The target was the chitin-binding type-2 domain-containing protein of Cherax quadricarinatus, possibly a single domain of it.

Target sequence: MASQALEPRSTARKMRTCFLLVTGTLLAAAATTQKPPTLCPEEVSALCPPELGEFPELYAFPDDCSKFCKCSYDGLAWEKQCPGTLLWDDDLKTCNYPENVDCGTRPVP

Starting minibinder sequence: SVSELFKELKELVKELVRDYKNGKEPDKELMKKILKLAKKIKEKIKDDDSEKDKKRMDALKLIEEIVEDKNLEQLENFLNGFMKIDNQ

Backbone model:
């Protein structure tokens, strides 16, 4: 813990984290960019088409302008985080620089 | 220079998006090259607090995430902003 907490995440992928919910981290050598997948709210998943087109549909995350939702082949939308300071531009359907994004009612964290 | 490396990265990203729009399977070697170059640029600018390099850092992080997720439609949609960074 301490060594990973002290290091920038740039080396985390080489090792560790991990975390696959159970202890059985025999994959420790590969571990570890550790961000567990999280579902978006059901009202967003309800927008996902039953069959994806050429590209997954992307939607705004209702309560956080820095996040968006990506439909998957399972008919559910999964939470994604815009990196750095970027915010979700729902008009362009991409993370974008904050000065170009109208978050509307979505809070900026 | 960082600007020349970033310009090279822009051209690789354009190639990846073009191939994907033409129905080609994303070339794994091109994706590796993009990720390697993005990491190199991030290392060169990691301590730079200029507005331009902070924007480059956010773009580099987004490119890495999208290439790892293979969400190339998002990359195409961002490409205009990405292309403007050094042209301003």
């Amino acid at each position: 813990m301490a060594s990973q907490a002290l290091e920038p995440r740039s080396t985390a992928r080489k090792m560790r984290t991990c975390f696959l919910l159970v202890t059985g981290t025999l994959l420790a050598a590969a571990a570890t960019t550790q961000k567990p997948p999280t579902l978006c709210p059901e009202e967003v998943s309800a927008l996902c088409p039953p069959e994806l087109g050429e590209f997954p549909e992307l939607y705004a995350f209702p309560d956080d302008c820095s996040k968006f939702c990506k439909c998957s082949y399972d008919g559910l939308a999964w939470e994604k985080q815009c990196p750095g300071t970027l915010l979700w531009d729902d008009d362009l359907k991409t993370c974008n620089y904050p000065e170009n994004v109208d978050c509307g009612t979505r809070p900026v964290p | 220079s960082v600007s020349e490396l970033f310009k090279e990265l822009k051209e690789l990203v354009k190639e990846l998006v073009r191939d994907y729009k033409n129905g080609k399977e994303p070339d794994k070697e091109l994706m590796k090259k993009i990720l390697k170059l993005a990491k190199k640029i991030k290392e060169k600018i990691k301590d730079d607090d200029s507005e331009k390099d902070k924007k480059r850092m956010d773009a580099l992080k987004l490119i890495e995430e999208i290439v790892e997720d293979k969400n190339l439609e998002q990359l195409e949609n961002f490409l205009n902003g990405f292309m403007k960074i050094d042209n301003q």

All structures and binding outcomes here were computed, and none has been confirmed by experiment.

## Variant 1

The K55F, D58Y, K61R variant was predicted to be a much weaker binder than the incumbent (the best design so far, here the starting sequence). No reliable pose emerged. On binder helix 3, K55 had formed a salt bridge with target E99, D58 had hydrogen-bonded to the side chain and backbone of target T85, and K61 had rested against target P83. The aromatic replacements probably disrupted this polar anchoring.

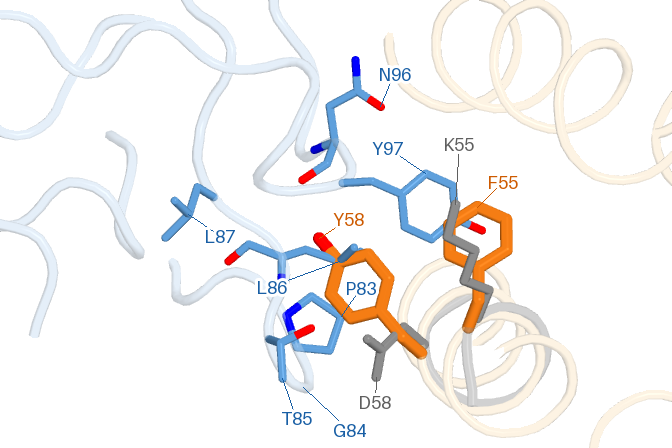
D58Y and K55F overlaid on the earlier pose near target T85, L86 and Y97, with old side chains gray, new ones orange and target residues blue. Each close-up shows one of several predicted models, with close polar atoms joined by dashes; the discussion ignores those that don't recur across predictions.

## Variant 2

The predicted effect of Y20A, L62Y, N77A and F78V, judged against the incumbent, was a reduction in binding. Y62 kept leucine's packing and added hydrogen bonds to target T94 and the C95 backbone. However, the smaller residues gave up contacts: A20 with target F55, V78 with target Y97, and A77 its hydrogen bond to the target L92 backbone. These losses may have outweighed the gain.

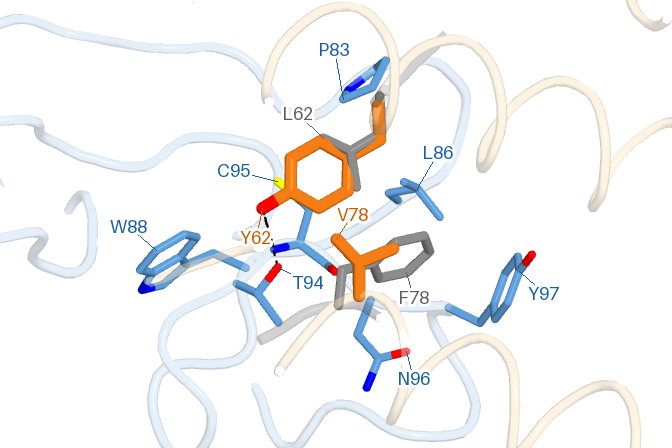
L62Y and F78V with target P83, L86, T94, C95 and Y97.

## Variant 3

K7S, L62Q and E73R seemed to enhance predicted affinity, and this variant became the incumbent. Q62, on helix 3, still lay against target L86 and C95, while its amide added hydrogen bonds to T94 and the C95 backbone. On helix 4, R73 retained contact with target F55 and formed a salt bridge with E57, a partner glutamate would repel. Binder D69 also paired with target K70. Position 7 made no lasting contact, so the other edits were the likelier contributors.

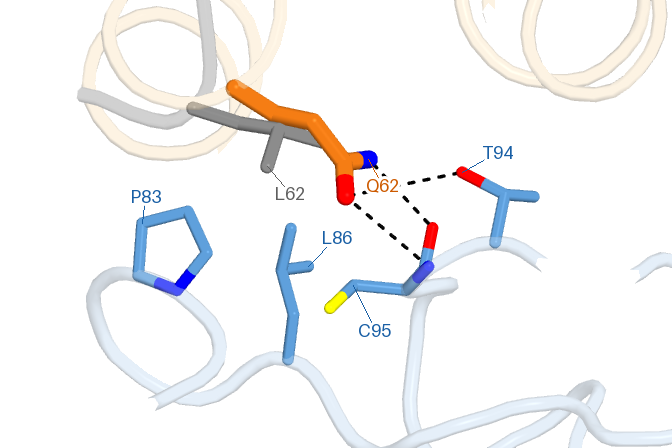
L62Q with target P83, L86, T94 and C95.

## Variant 4

The D27S, K61L variant was predicted to be a stronger binder than the incumbent and replaced it. Loop position 27 had no persistent target contact, and L61 lay against target P83 as lysine had. Leucine may suit the nonpolar proline ring better, but the unchanged contacts did not explain the gain.

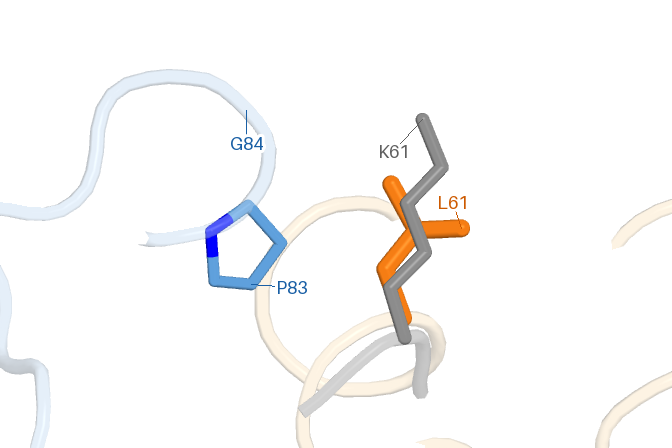
K61L with target P83 and G84.

## Variant 5

The computed effect of L5E, D69E and N77D on binding was a large reduction. E69 kept the salt bridge to target K70 and added another to K80, but D77 lost the hydrogen bond to the target L92 backbone. Aspartate cannot donate to a carbonyl as asparagine can. Position 5 lay outside the interface, where a new charge might have disturbed the binder's fold.

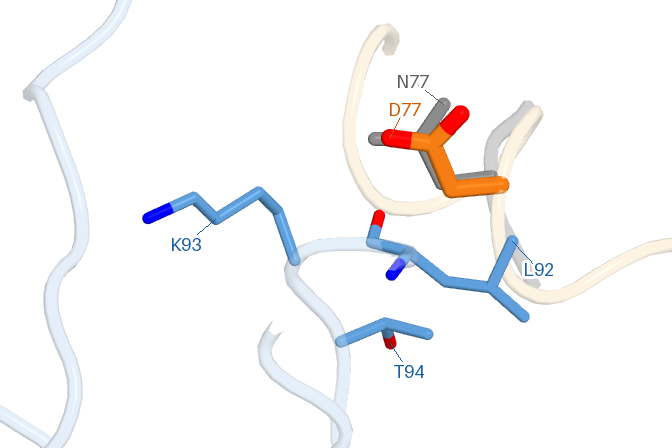
N77D with target L92, K93 and T94.

## Variant 6

L37N, L72F, G81S and I85V appeared to raise predicted affinity, and all were carried into the new incumbent. On helix 4, S81 supplied a hydroxyl that hydrogen-bonded to target N96, where glycine had made no stable contact. F72 replaced leucine against target F55, plausibly favoring aromatic packing. V85 maintained contact with target Y97, and position 37 remained outside the interface. No edit could be credited individually.

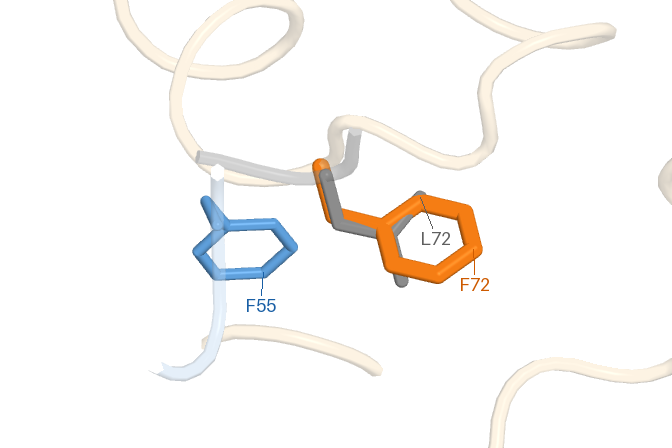
L72F with target F55.

## Variant 7

The D58H, A59S, E68D, F72H variant was modelled as a far weaker binder than the incumbent and had no dependable pose. Binder A59 and E68 had made little or no target contact. The likelier causes were replacing D58, which bonded to target T85, and placing a more polar ring against target F55.

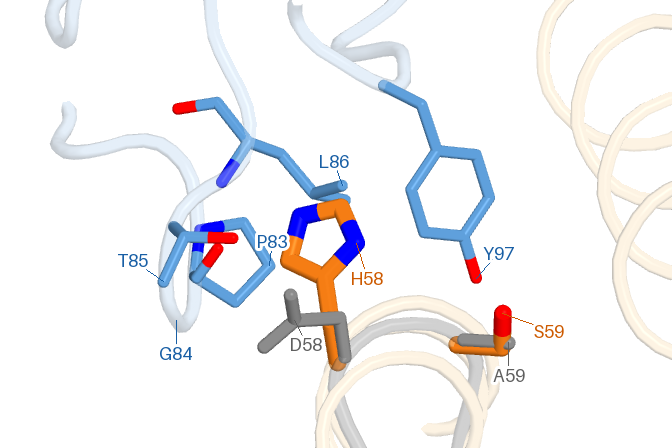
D58H and A59S overlaid on the earlier pose near target G84, T85, L86 and Y97.

## Variant 8

Judged against the incumbent, the predicted effect of Y20D, E68R and N77K was a reduction in binding. K77 touched target T94 but no longer bonded to the L92 backbone, and R68 found no partner. D20, on helix 1, lost contact with target F55, as did binder N71 and F72, suggesting that Y20 helped hold this cluster together.

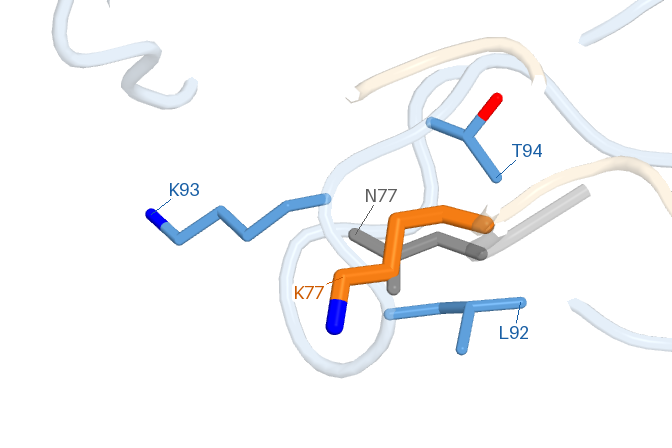
N77K with target L92, K93 and T94.

## Variant 9

D58L, N71D, F72M and N77G seemed to diminish predicted affinity. Binder L58 lay against target G84, L86 and Y97 but could not hydrogen-bond to T85, and G77 only grazed target L92 and T94. M72 stayed on target F55, whereas D71 left it for a salt bridge with target K70. The pose shifted and binder S81 lost its bond to target N96. The new contacts apparently did not compensate for the lost hydrogen bonds.

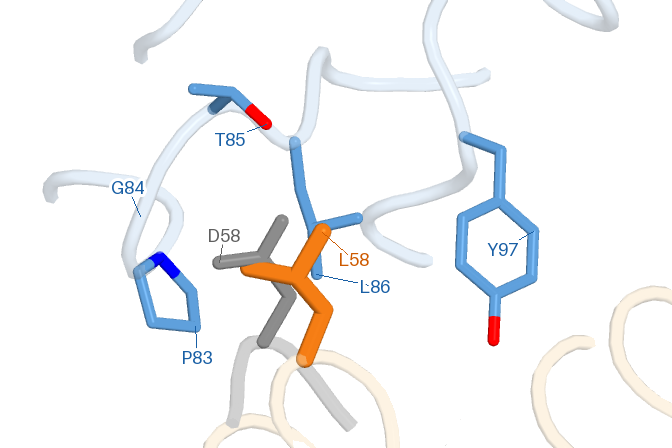
D58L with target G84, T85, L86 and Y97.

## Variant 10

The K55W, D58E, D69S, V85G variant was predicted to bind far more weakly than the incumbent, and its placement was uncertain. The edits removed the binder charges paired with target E99 and K70, and a side chain resting on target Y97. E58 preserved the charge but may have been too long for target T85, although the other edits obscured its effect.

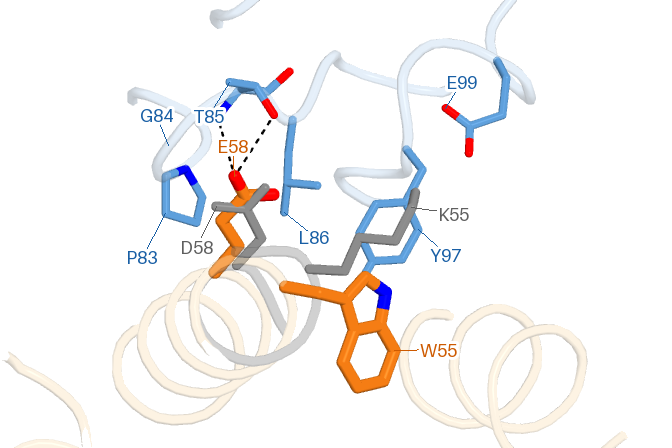
D58E and K55W with target T85, L86, Y97 and E99.

## Variant 11

The modelled effect of Y20E, N77F and S81T was a large reduction in binding. F77 lay against target K93 and T94 without bonding to L92. T81 touched target Y97 instead of bonding to N96, perhaps because its methyl group reoriented the hydroxyl. E20 scarcely reached target F55, and binder N71 and F72 again lost that ring.

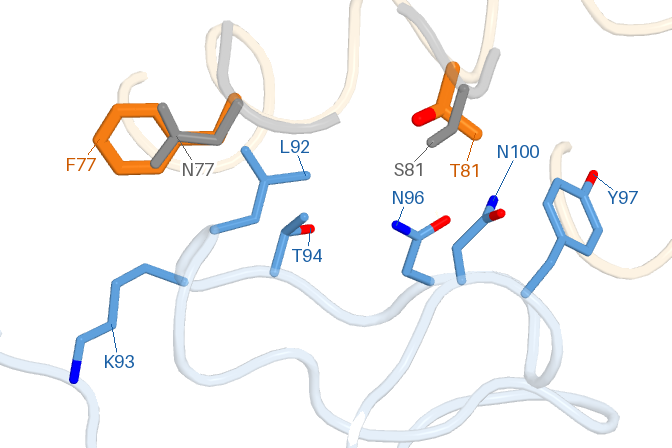
N77F and S81T with target L92, K93, T94, N96 and Y97.

## Variant 12

D58L, Q62H, D69E and K70I appeared to lower predicted affinity sharply, leaving no credible pose. Binder K70 had only brushed target F55, and glutamate at position 69 had kept its salt bridge in variant 5. Simultaneously replacing binder D58 and Q62, which bonded to target T85, T94 and C95, was the more probable cause.

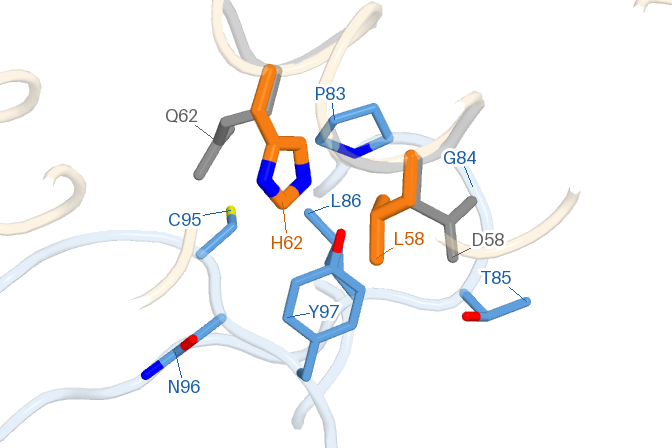
Q62H and D58L overlaid on the earlier pose near target P83, T85, L86 and C95.

## Variant 13

The K55P, L61Q, E68A, N77L variant was a much weaker predicted binder than the incumbent. P55 retained packing and a backbone hydrogen bond with target Y97, but lost the salt bridge to E99 and may have strained helix 3. L77 made only glancing contacts, without the bond to target L92. Q61 still met target P83, and position 68 remained unengaged.

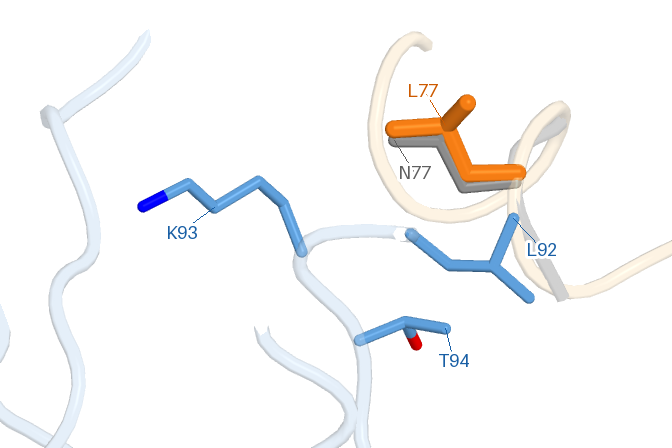
N77L with target L92, K93 and T94.

## Variant 14

The predicted effect of I66T, N77D and V85S on binding was a large reduction. D77 again lacked the bond to target L92. The smaller, polar T66 lost a marginal contact with target T94, and S85 scarcely met target Y97. Binder N71 and F72 also left target F55, so the disturbance seemed to spread beyond the edited sites.

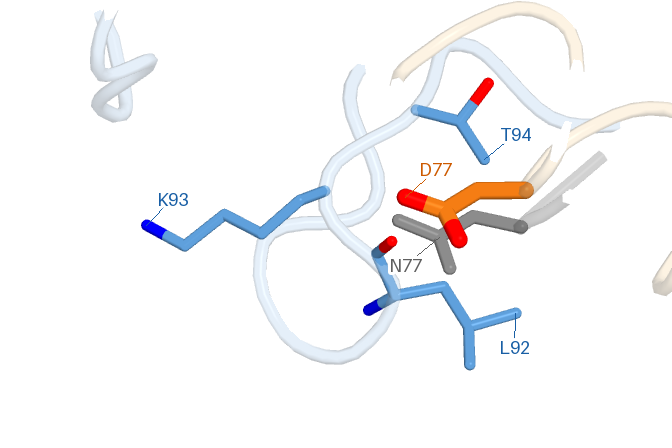
N77D with target L92, K93 and T94.

## Variant 15

D58P, N71F, Q74M and S81G seemed to diminish computed affinity greatly, and no pose could be assigned with confidence. Binder D58, Q74 and S81 had hydrogen-bonded to target T85, T94 and N96, respectively, and none of the new side chains could do likewise. Proline may also have distorted helix 3. The effect of F71, at a position facing target F55, was unresolved.

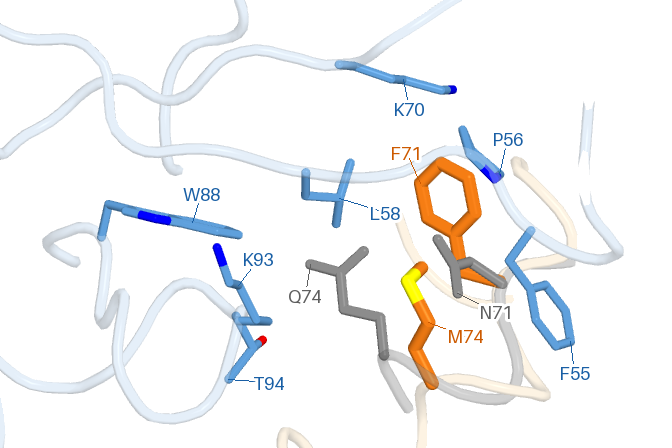
Q74M and N71F overlaid on the earlier pose near target F55, L58 and T94.

## Variant 16

The D58H, L61M, E68V, N71V variant was predicted to be a far weaker binder than the incumbent and lacked a reliable pose. Binder L61 and N71 had touched target P83 and F55, while E68 had no steady partner. D58H was the edit shared with variant 7, again suggesting that the site at target T85 favored aspartate.

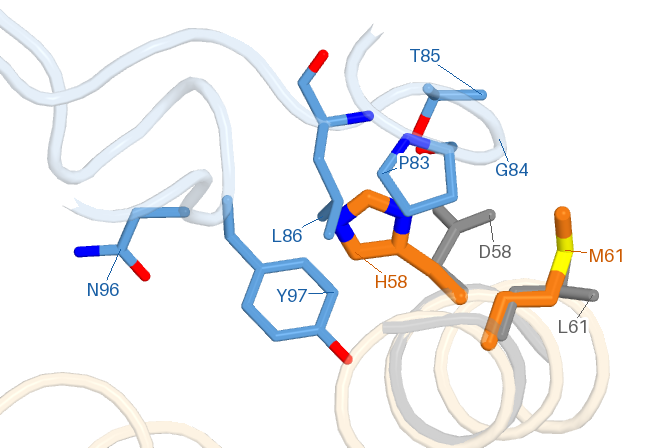
D58H and L61M overlaid on the earlier pose near target P83, G84, T85 and L86.

## Variant 17

The predicted effect of E68D, F72W and N77M was roughly neutral, and the incumbent was retained. W72 preserved aromatic contact with target F55, and D68 made no lasting contact. M77 lost the hydrogen bond but packed against target L92 as well as T94. Its flexible, nonpolar chain may have compensated, as might tryptophan's larger ring, so the bond to L92 did not appear indispensable.

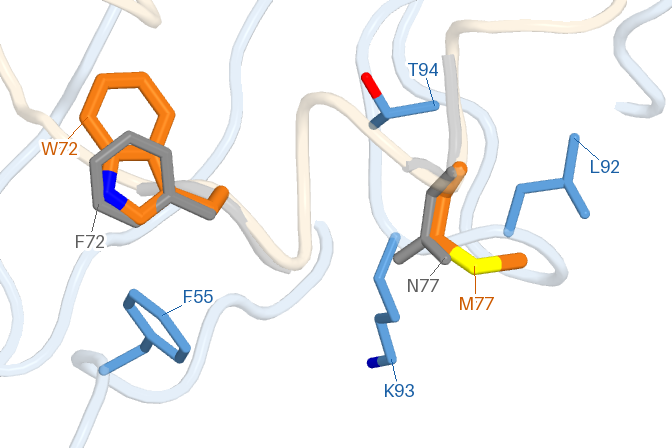
N77M and F72W with target F55, L92, K93 and T94.

## Variant 18

N71Y, R73M, N77Y and V85I appeared to reduce predicted affinity markedly. Loop residue Y71 gained contacts with target P56, L58 and K70, and I85 stayed on target Y97. However, M73 lost arginine's salt bridge to target E57 and its bond to the P56 backbone, while Y77 lost the bond to target L92. Binder F72 and Q74 also lost their contacts, possibly displaced by the added bulk.

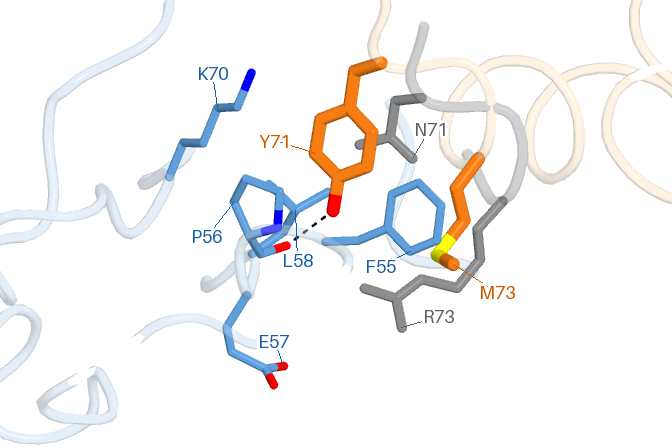
N71Y and R73M with target F55, P56, E57, L58 and K70.

## Final design and target preferences

Variant 6 was the best design overall, with a confidently modelled interface and much stronger predicted binding than the starting sequence. It carried K7S, D27S, L37N, K61L, L62Q, L72F, E73R, G81S and I85V.

Final sequence: SVSELFSELKELVKELVRDYKNGKEPSKELMKKILKNAKKIKEKIKDDDSEKDKKRMDALLQIEEIVEDKNFRQLENFLNSFMKVDNQ

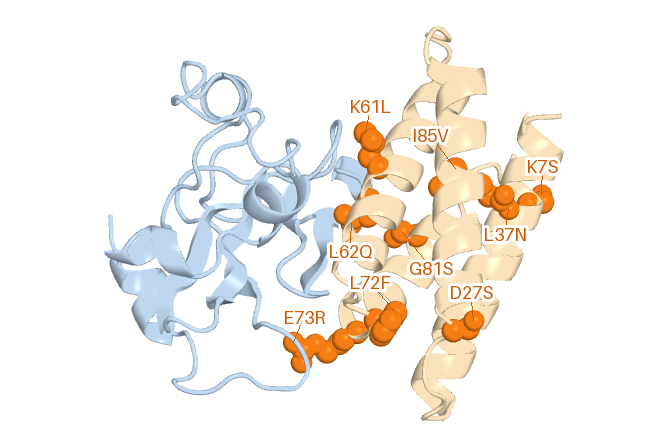
The final complex, with the target pale blue, the binder pale orange and side chains differing from the start shown as orange spheres.

Because edits came in groups, the preferences at single positions were inferences. On binder helix 3, the predictions favored a short carboxylate, D58, at target T85; every variant replacing it fared worse, and most lacked a reliable pose. They also favored K55 at target Y97 and E99, nonpolar L61 at target P83, the Q62 amide at target T94 and C95, and an acidic residue at position 69 opposite target K70.

Around target F55, the predictions favored binder Y20 and a large aromatic residue at position 72, with R73 reaching target E57. Along helix 4, they favored Q74 and S81 bonding to target T94 and N96, with nonpolar V85 in the following loop against target Y97. Binder position 77 appeared to need close contact with target L92, through asparagine's hydrogen bond or possibly methionine's packing.

The predictions disfavored small or acidic residues at binder position 20, charged, aromatic, branched nonpolar or very small residues at position 77, and, in general, giving up established hydrogen bonds and salt bridges for added bulk.